# Fitting a minibinder to a helical patch on a Pseudonocardiaceae protein

A cysteine sat in the middle of the binding site, on a helical surface of leucines and alanines with a lysine and an arginine at one edge. It belonged to the target, a pyridoxamine 5'-phosphate oxidase N-terminal domain-containing protein from Pseudonocardiaceae. All structures and binding effects here are model predictions, and experiments might show otherwise.

Target sequence: MFPQLTPSGTADDDLLELELADPPSARPSQPQPSPARADSPNRSDDPNDPFTEGHQGAALPGSAGEHLLQCAYGTAKRARRFYDDQVLDHLNPQMKEFISRMEMAFVATSDSRGECDSSLRAGPPGFIEVLDDRHIAYPEYRGNGVLASLGNISENPHIGILMCDFVSDLIGLHVNGRARIVEDPDLRAIHPALPAEFDRGRTPERWVVVQVEESYVHCRKHIPRMAPVVRQRSWGTDDIKRKGGDYFEAKGTPRPWHRVDAEVGAG

Starting minibinder, 74 residues: SGLTDAQLLEVVRRNFEKAQQSDRPIAYFKQFFAVAFPLSVKLDDKGDPESMRMLAEVQKIFREALRLLLELQQ

The binder met the target with its second and third helices. Each variant was made from, and compared with, the working design, meaning the best design up to that point.

## The central patch and its borders

F33T: predicted binding improved greatly over the starting design. On binder helix 2, Phe33 had rested against the target's Ala64, His67 and Leu68, and threonine kept the latter two contacts. The ring may have been too bulky for this spot. F33T was carried forward.

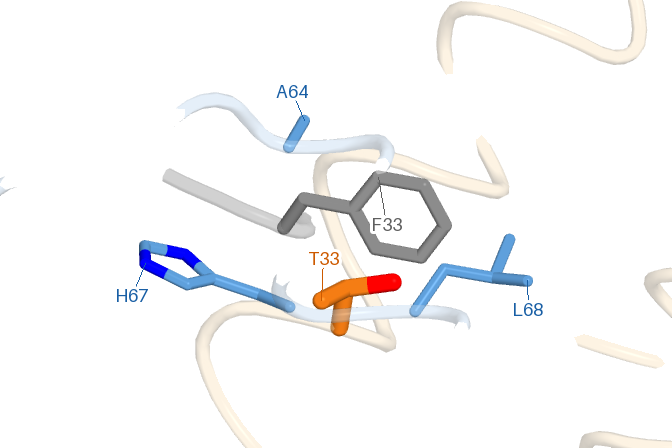
F33T, with the old side chain in gray, the new one in orange, and target Ala64, His67 and Leu68 in blue. These views use one predicted model apiece and draw its polar contacts as dashes; the text goes by what most predictions agree on, which may be fewer bonds.

With Q59E+L66Q, predicted affinity went down. On helix 3, Glu59 kept glutamine's contact with target Gly74 and added Ala72. Gln66 still met target Leu69 and Tyr73, hydrogen-bonding to the tyrosine, but lost Leu68. A polar amide may have suited this greasy surface poorly, although either mutation could have been responsible. Neither was kept.

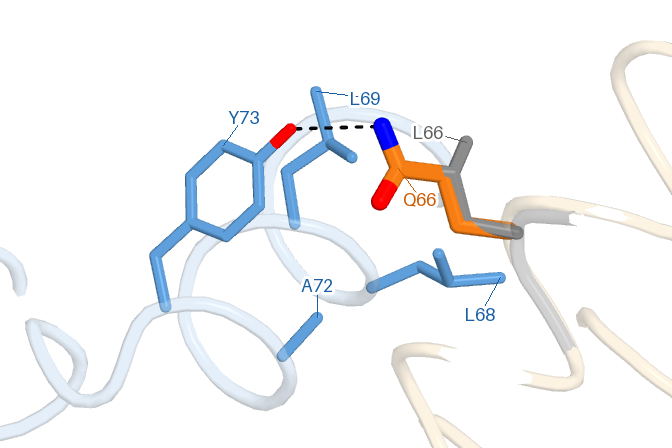
L66Q beside target Leu68, Leu69, Ala72 and Tyr73.

Between the working design and the D44W variant, the better predicted binder was the working design, by far. Both side chains at this helix 2 position lay against target Lys77, so the contacts alone did not explain the gap. Replacing a negative charge with a large ring beside a lysine was a plausible cost.

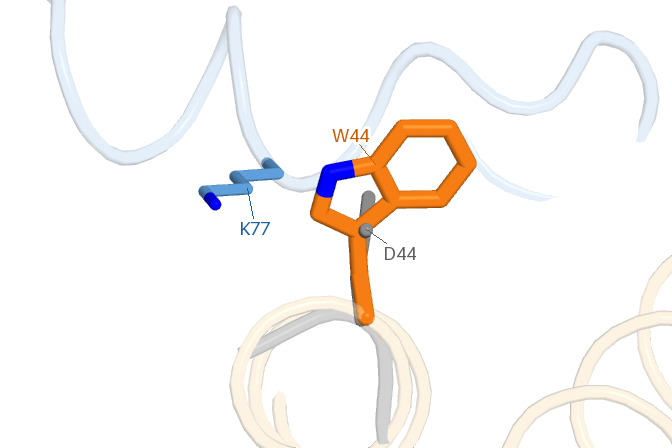
D44W beside target Lys77.

F29L+F62W: predicted binding deteriorated sharply, and the pair was dropped. Binder Phe29 on helix 2 had touched target Leu68, while Phe62 on helix 3 had covered Leu68, Cys71 and Ala72. The variant could not be placed reliably on the target. Tryptophan may have crowded the centre, but its effect was not separated from that of F29L.

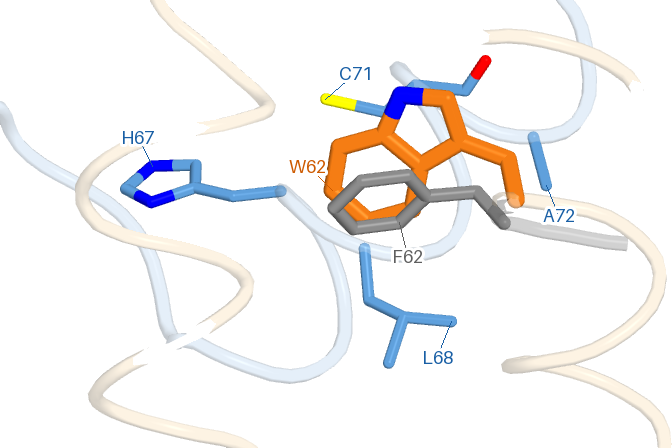
F62W laid onto the earlier pose, with target His67, Leu68, Cys71 and Ala72.

For R63K, modelled affinity stayed flat. Arg63 on helix 3 had hydrogen-bonded to the backbone of target Ala72. In a shifted pose, lysine touched that alanine without the bond, which suggested that the bond contributed little. The working design retained arginine.

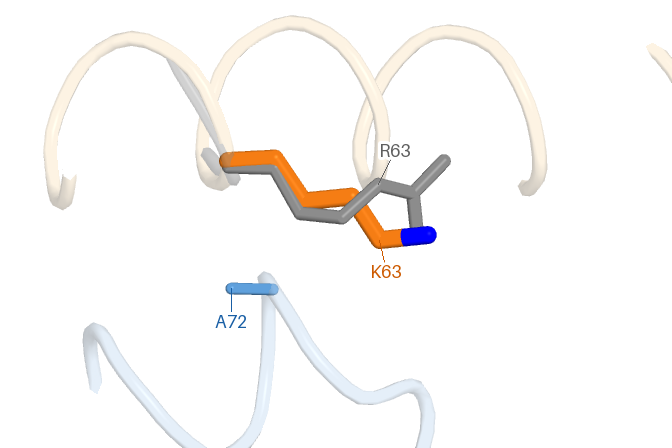
R63K beside target Ala72.

Of the working design and the V41Q variant, the working design was predicted to bind far better. Val41 on helix 2 had nestled against target Ala76, Lys77 and Arg80, whereas glutamine gave no dependable pose. Lysine and arginine have long hydrocarbon stems, which probably suited compact, nonpolar valine better than a flexible amide.

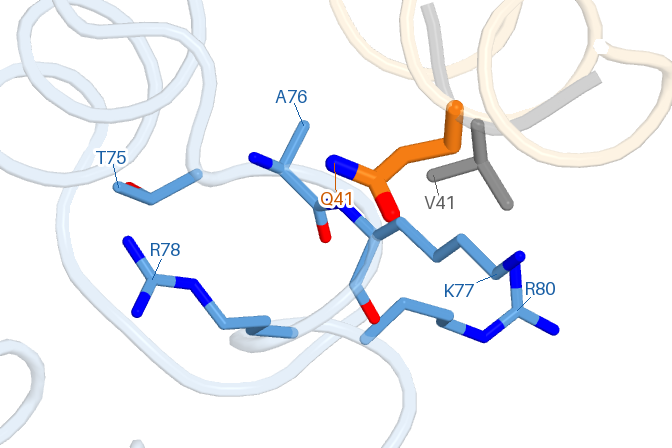
V41Q laid onto the earlier pose, near target Ala76, Lys77 and Arg80.

## Around target Cys71 and Leu68

F62A: computed binding improved over the working design. Alanine still touched target Cys71 and Ala72 but no longer reached Leu68. The binder shifted, bringing its Phe32 onto Leu68 and taking its Gln59 off target Gly74. Removing the ring may have let the helices settle more comfortably. F62A joined F33T in the working design.

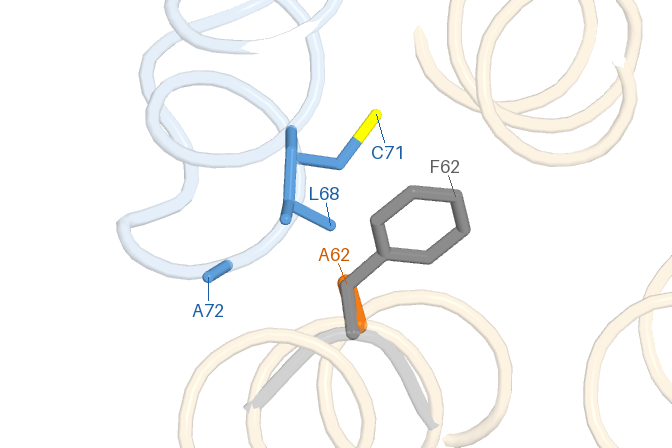
F62A facing target Leu68, Cys71 and Ala72.

With F29I+F32M, predicted affinity went up. These helix 2 positions traded roles as the pose moved. Phe29 had by then lost steady contact, but Ile29 reached target Leu68, while Met32 only grazed the leucine that Phe32 had leaned on. Binder Leu66 also left Leu68. Branched isoleucine may have fitted well there, though neither mutation was tested alone. Both were carried forward.

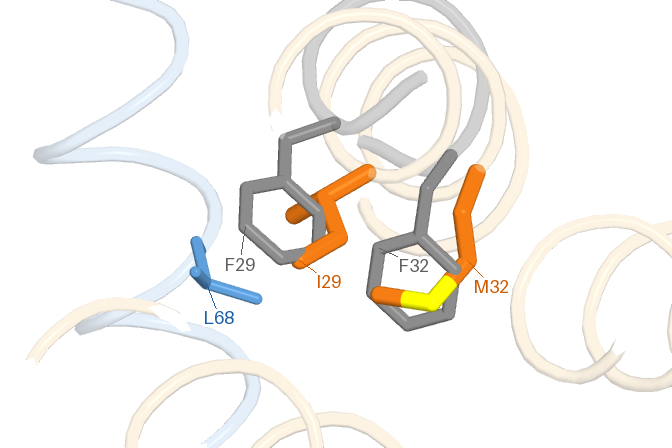
F29I+F32M around target Leu68.

## The binder's first loop, then the centre

Comparing the working design with the L3W variant, the predictions favored neither. The pose moved, but neither leucine nor tryptophan in this binder loop held a lasting contact, so the larger ring apparently had nothing to grip. Leu3 stayed.

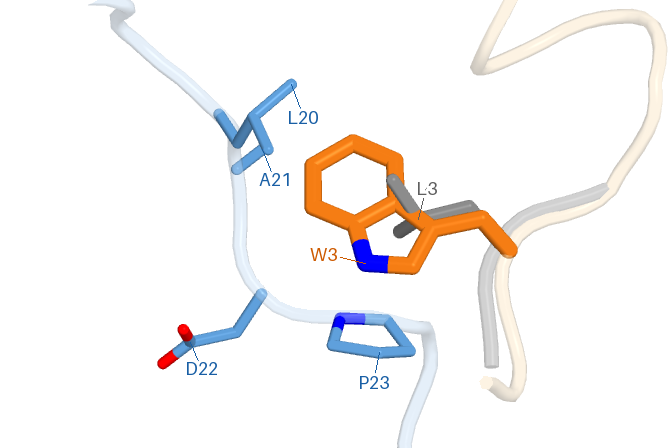
L3W with target Leu20, Ala21, Asp22 and Pro23.

A62Y: modelled binding deteriorated greatly. Tyrosine added target Leu68 to alanine's contacts with Cys71 and Ala72, and binder Leu66 regained Leu68 too. In the altered pose, however, binder Thr33 lost Leu68 and binder Phe37 lost target Tyr83. A ring here seemed to gain local contact at the expense of helix 2, consistent with the earlier benefit of removing phenylalanine. Ala62 stayed.

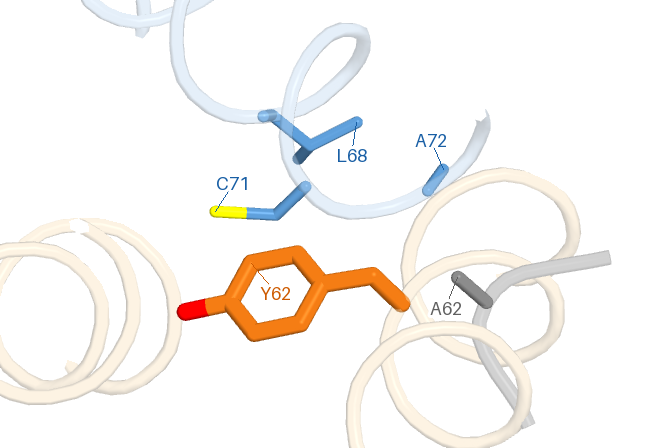
A62Y facing target Leu68, Cys71 and Ala72.

For R14E+F37W, expected affinity was level. Binder position 14, on helix 1, made no stable contact with either charge. On helix 2, Trp37 kept phenylalanine's contacts with target Leu60, His67, Cys71, Ala76, Arg80 and Tyr83, and exchanged packing against Gln70 for a hydrogen bond. As the pose adjusted, binder Asp45 gained a salt bridge to Arg80. The site appeared to have room for the larger ring, but the new polar interactions brought no net gain, and the pair was set aside.

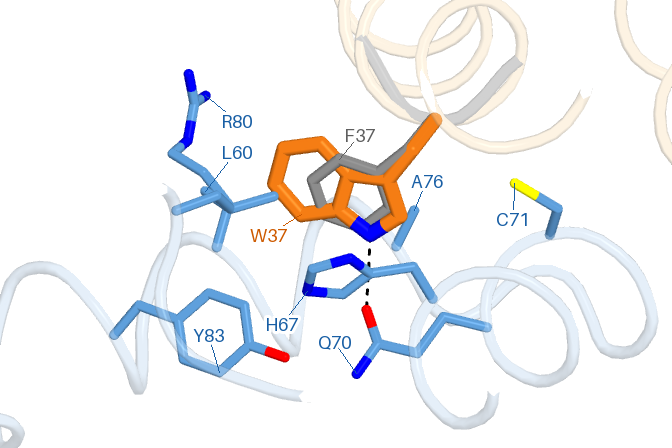
F37W among target Leu60, His67, Gln70, Cys71, Ala76, Arg80 and Tyr83.

## Toward the target's N-terminal stretch

Between the working design and the E10K variant, neither was the stronger predicted binder. Glu10 on helix 1 had lacked a regular partner, whereas lysine met target Leu16. The repositioned binder also set its Arg24 against target Pro23, with a hydrogen bond to the backbone. These outlying contacts seemed to add little, and E10K was not kept.

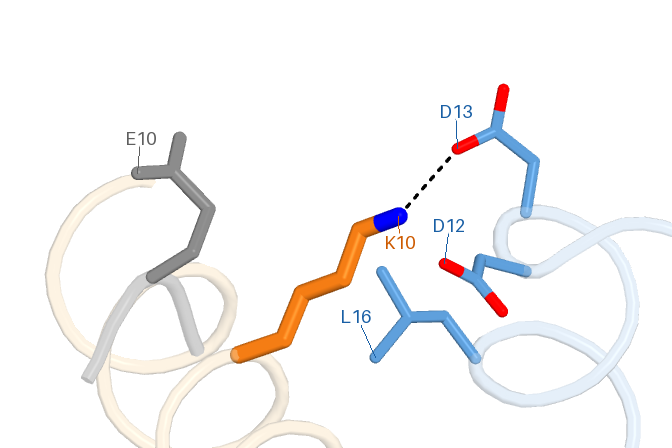
E10K with target Asp12, Asp13 and Leu16.

Q31W: predicted binding held steady. Gln31 on helix 2 had only brushed target Phe51, and in a changed pose tryptophan merely brushed Ala21. The ring probably buried too little surface to matter, and glutamine stayed.

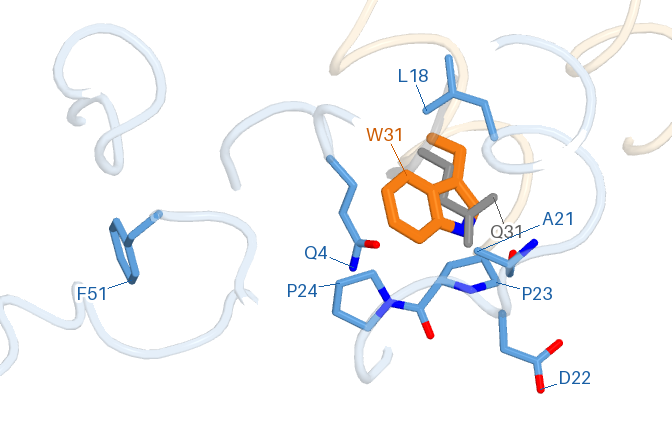
Q31W with target residues including Ala21 and Phe51.

With A27F, computed affinity was about unchanged. Although the pose shifted, this helix 2 position engaged the target consistently with neither side chain. The added hydrophobic surface apparently went unused, and Ala27 remained.

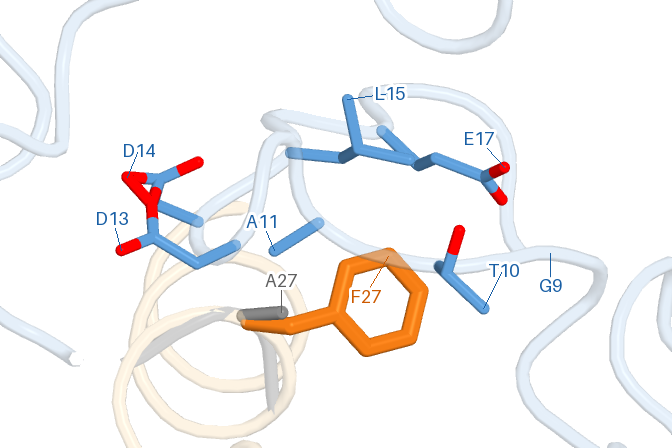
A27F with target residues including Ala11, Asp13, Asp14 and Leu15.

## The central patch and binder helix 1

Of the working design and the V11A+T33F variant, the working design had much the stronger predicted binding. On helix 1, Ala11 skimmed target Phe51, where valine had made no regular contact. Phe33 kept target Leu68 but exchanged His67 for Cys71, and the shift brought binder Val35 onto Phe51 and binder Leu66 onto Leu68. The result agreed with the earlier preference for threonine at position 33, though V11A may have contributed. Both mutations were discarded.

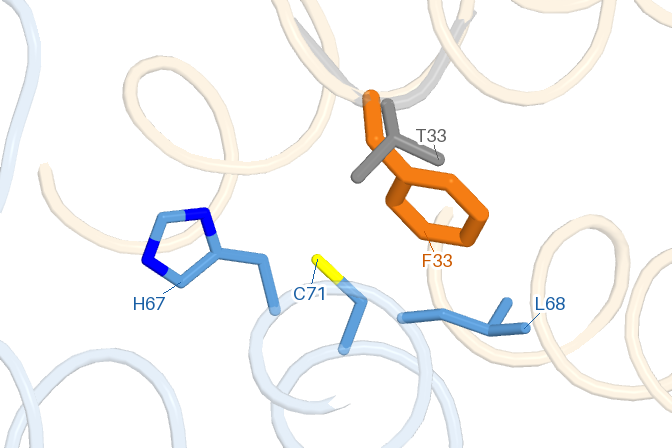
T33F beside target His67, Leu68 and Cys71.

F37W+L66F: modelled binding held level with the working design. In a shifted pose, Trp37 again hydrogen-bonded to target Gln70 and kept phenylalanine's other partners. On helix 3, Phe66 retained leucine's contact with target Leu69 but lost Tyr73. Both larger hydrophobic side chains seemed tolerated, unless their effects cancelled, and neither was adopted.

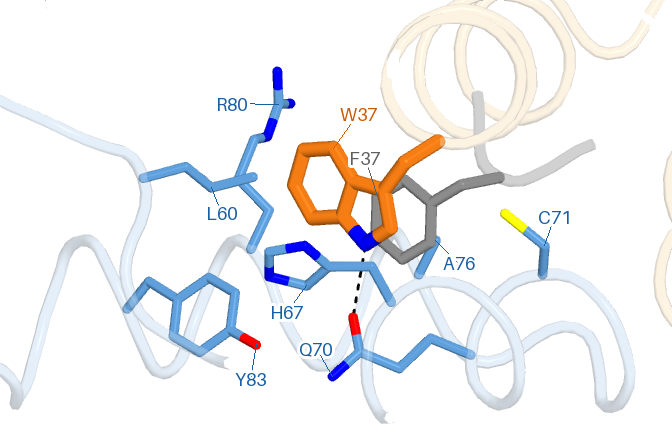
F37W with target Leu60, His67, Gln70, Cys71, Ala76, Arg80 and Tyr83.

For N15G, predicted affinity stayed flat. Asn15 on helix 1 had no lasting contact, and glycine made only a glancing one with target Leu20 as the pose moved. Glycine can weaken a helix, but no cost was evident here. Asn15 stayed.

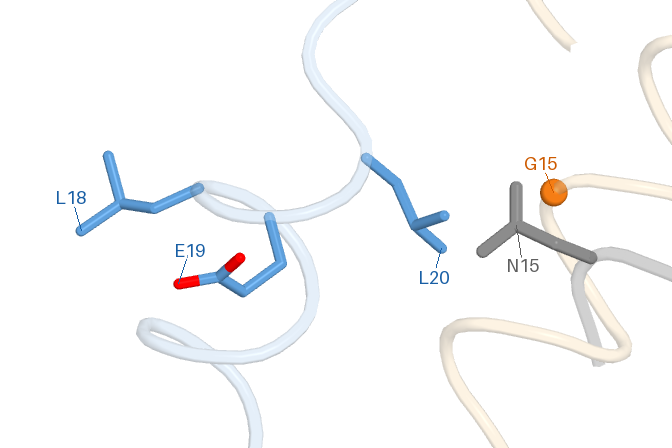
N15G with target Leu18, Glu19 and Leu20.

## The whole interface

The best design overall carried F29I+F32M+F33T+F62A. It was predicted to bind far better than the start, and its interface was modelled with confidence.

Final sequence: SGLTDAQLLEVVRRNFEKAQQSDRPIAYIKQMTAVAFPLSVKLDDKGDPESMRMLAEVQKIAREALRLLLELQQ

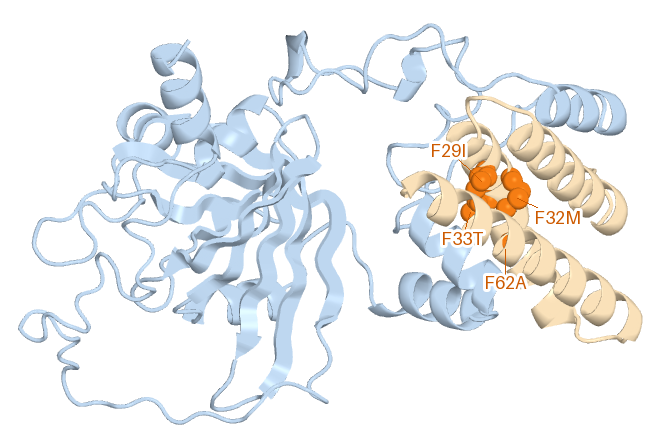
The final complex, with the target in pale blue, the binder in pale orange, and side chains that differ from the start as orange spheres.

The predictions favored a binder with one broad aromatic contact and compact side chains nearby. Phe37 supplied that contact, spanning target Leu60, Cys71, Tyr83 and their neighbours, and tryptophan appeared acceptable in its place. Threonine was preferred at binder position 33, against target His67 and Leu68, and alanine at 62, against Cys71 and Ala72. Binder Ile29, favored together with Met32, covered target Leu68, while nonpolar Leu66 lay on target Leu69 and Tyr73. At the basic edge, binder Val41 met target Ala76 and Arg80, and acidic Asp44 and Asp45 faced target Lys77, the untested Asp45 through a salt bridge.

The predictions argued against aromatic rings at binder positions 33 and 62, tryptophan at 44, glutamine at 41 and, less certainly, glutamine at 66. Extra bulk or new contacts outside the main patch offered no predicted advantage.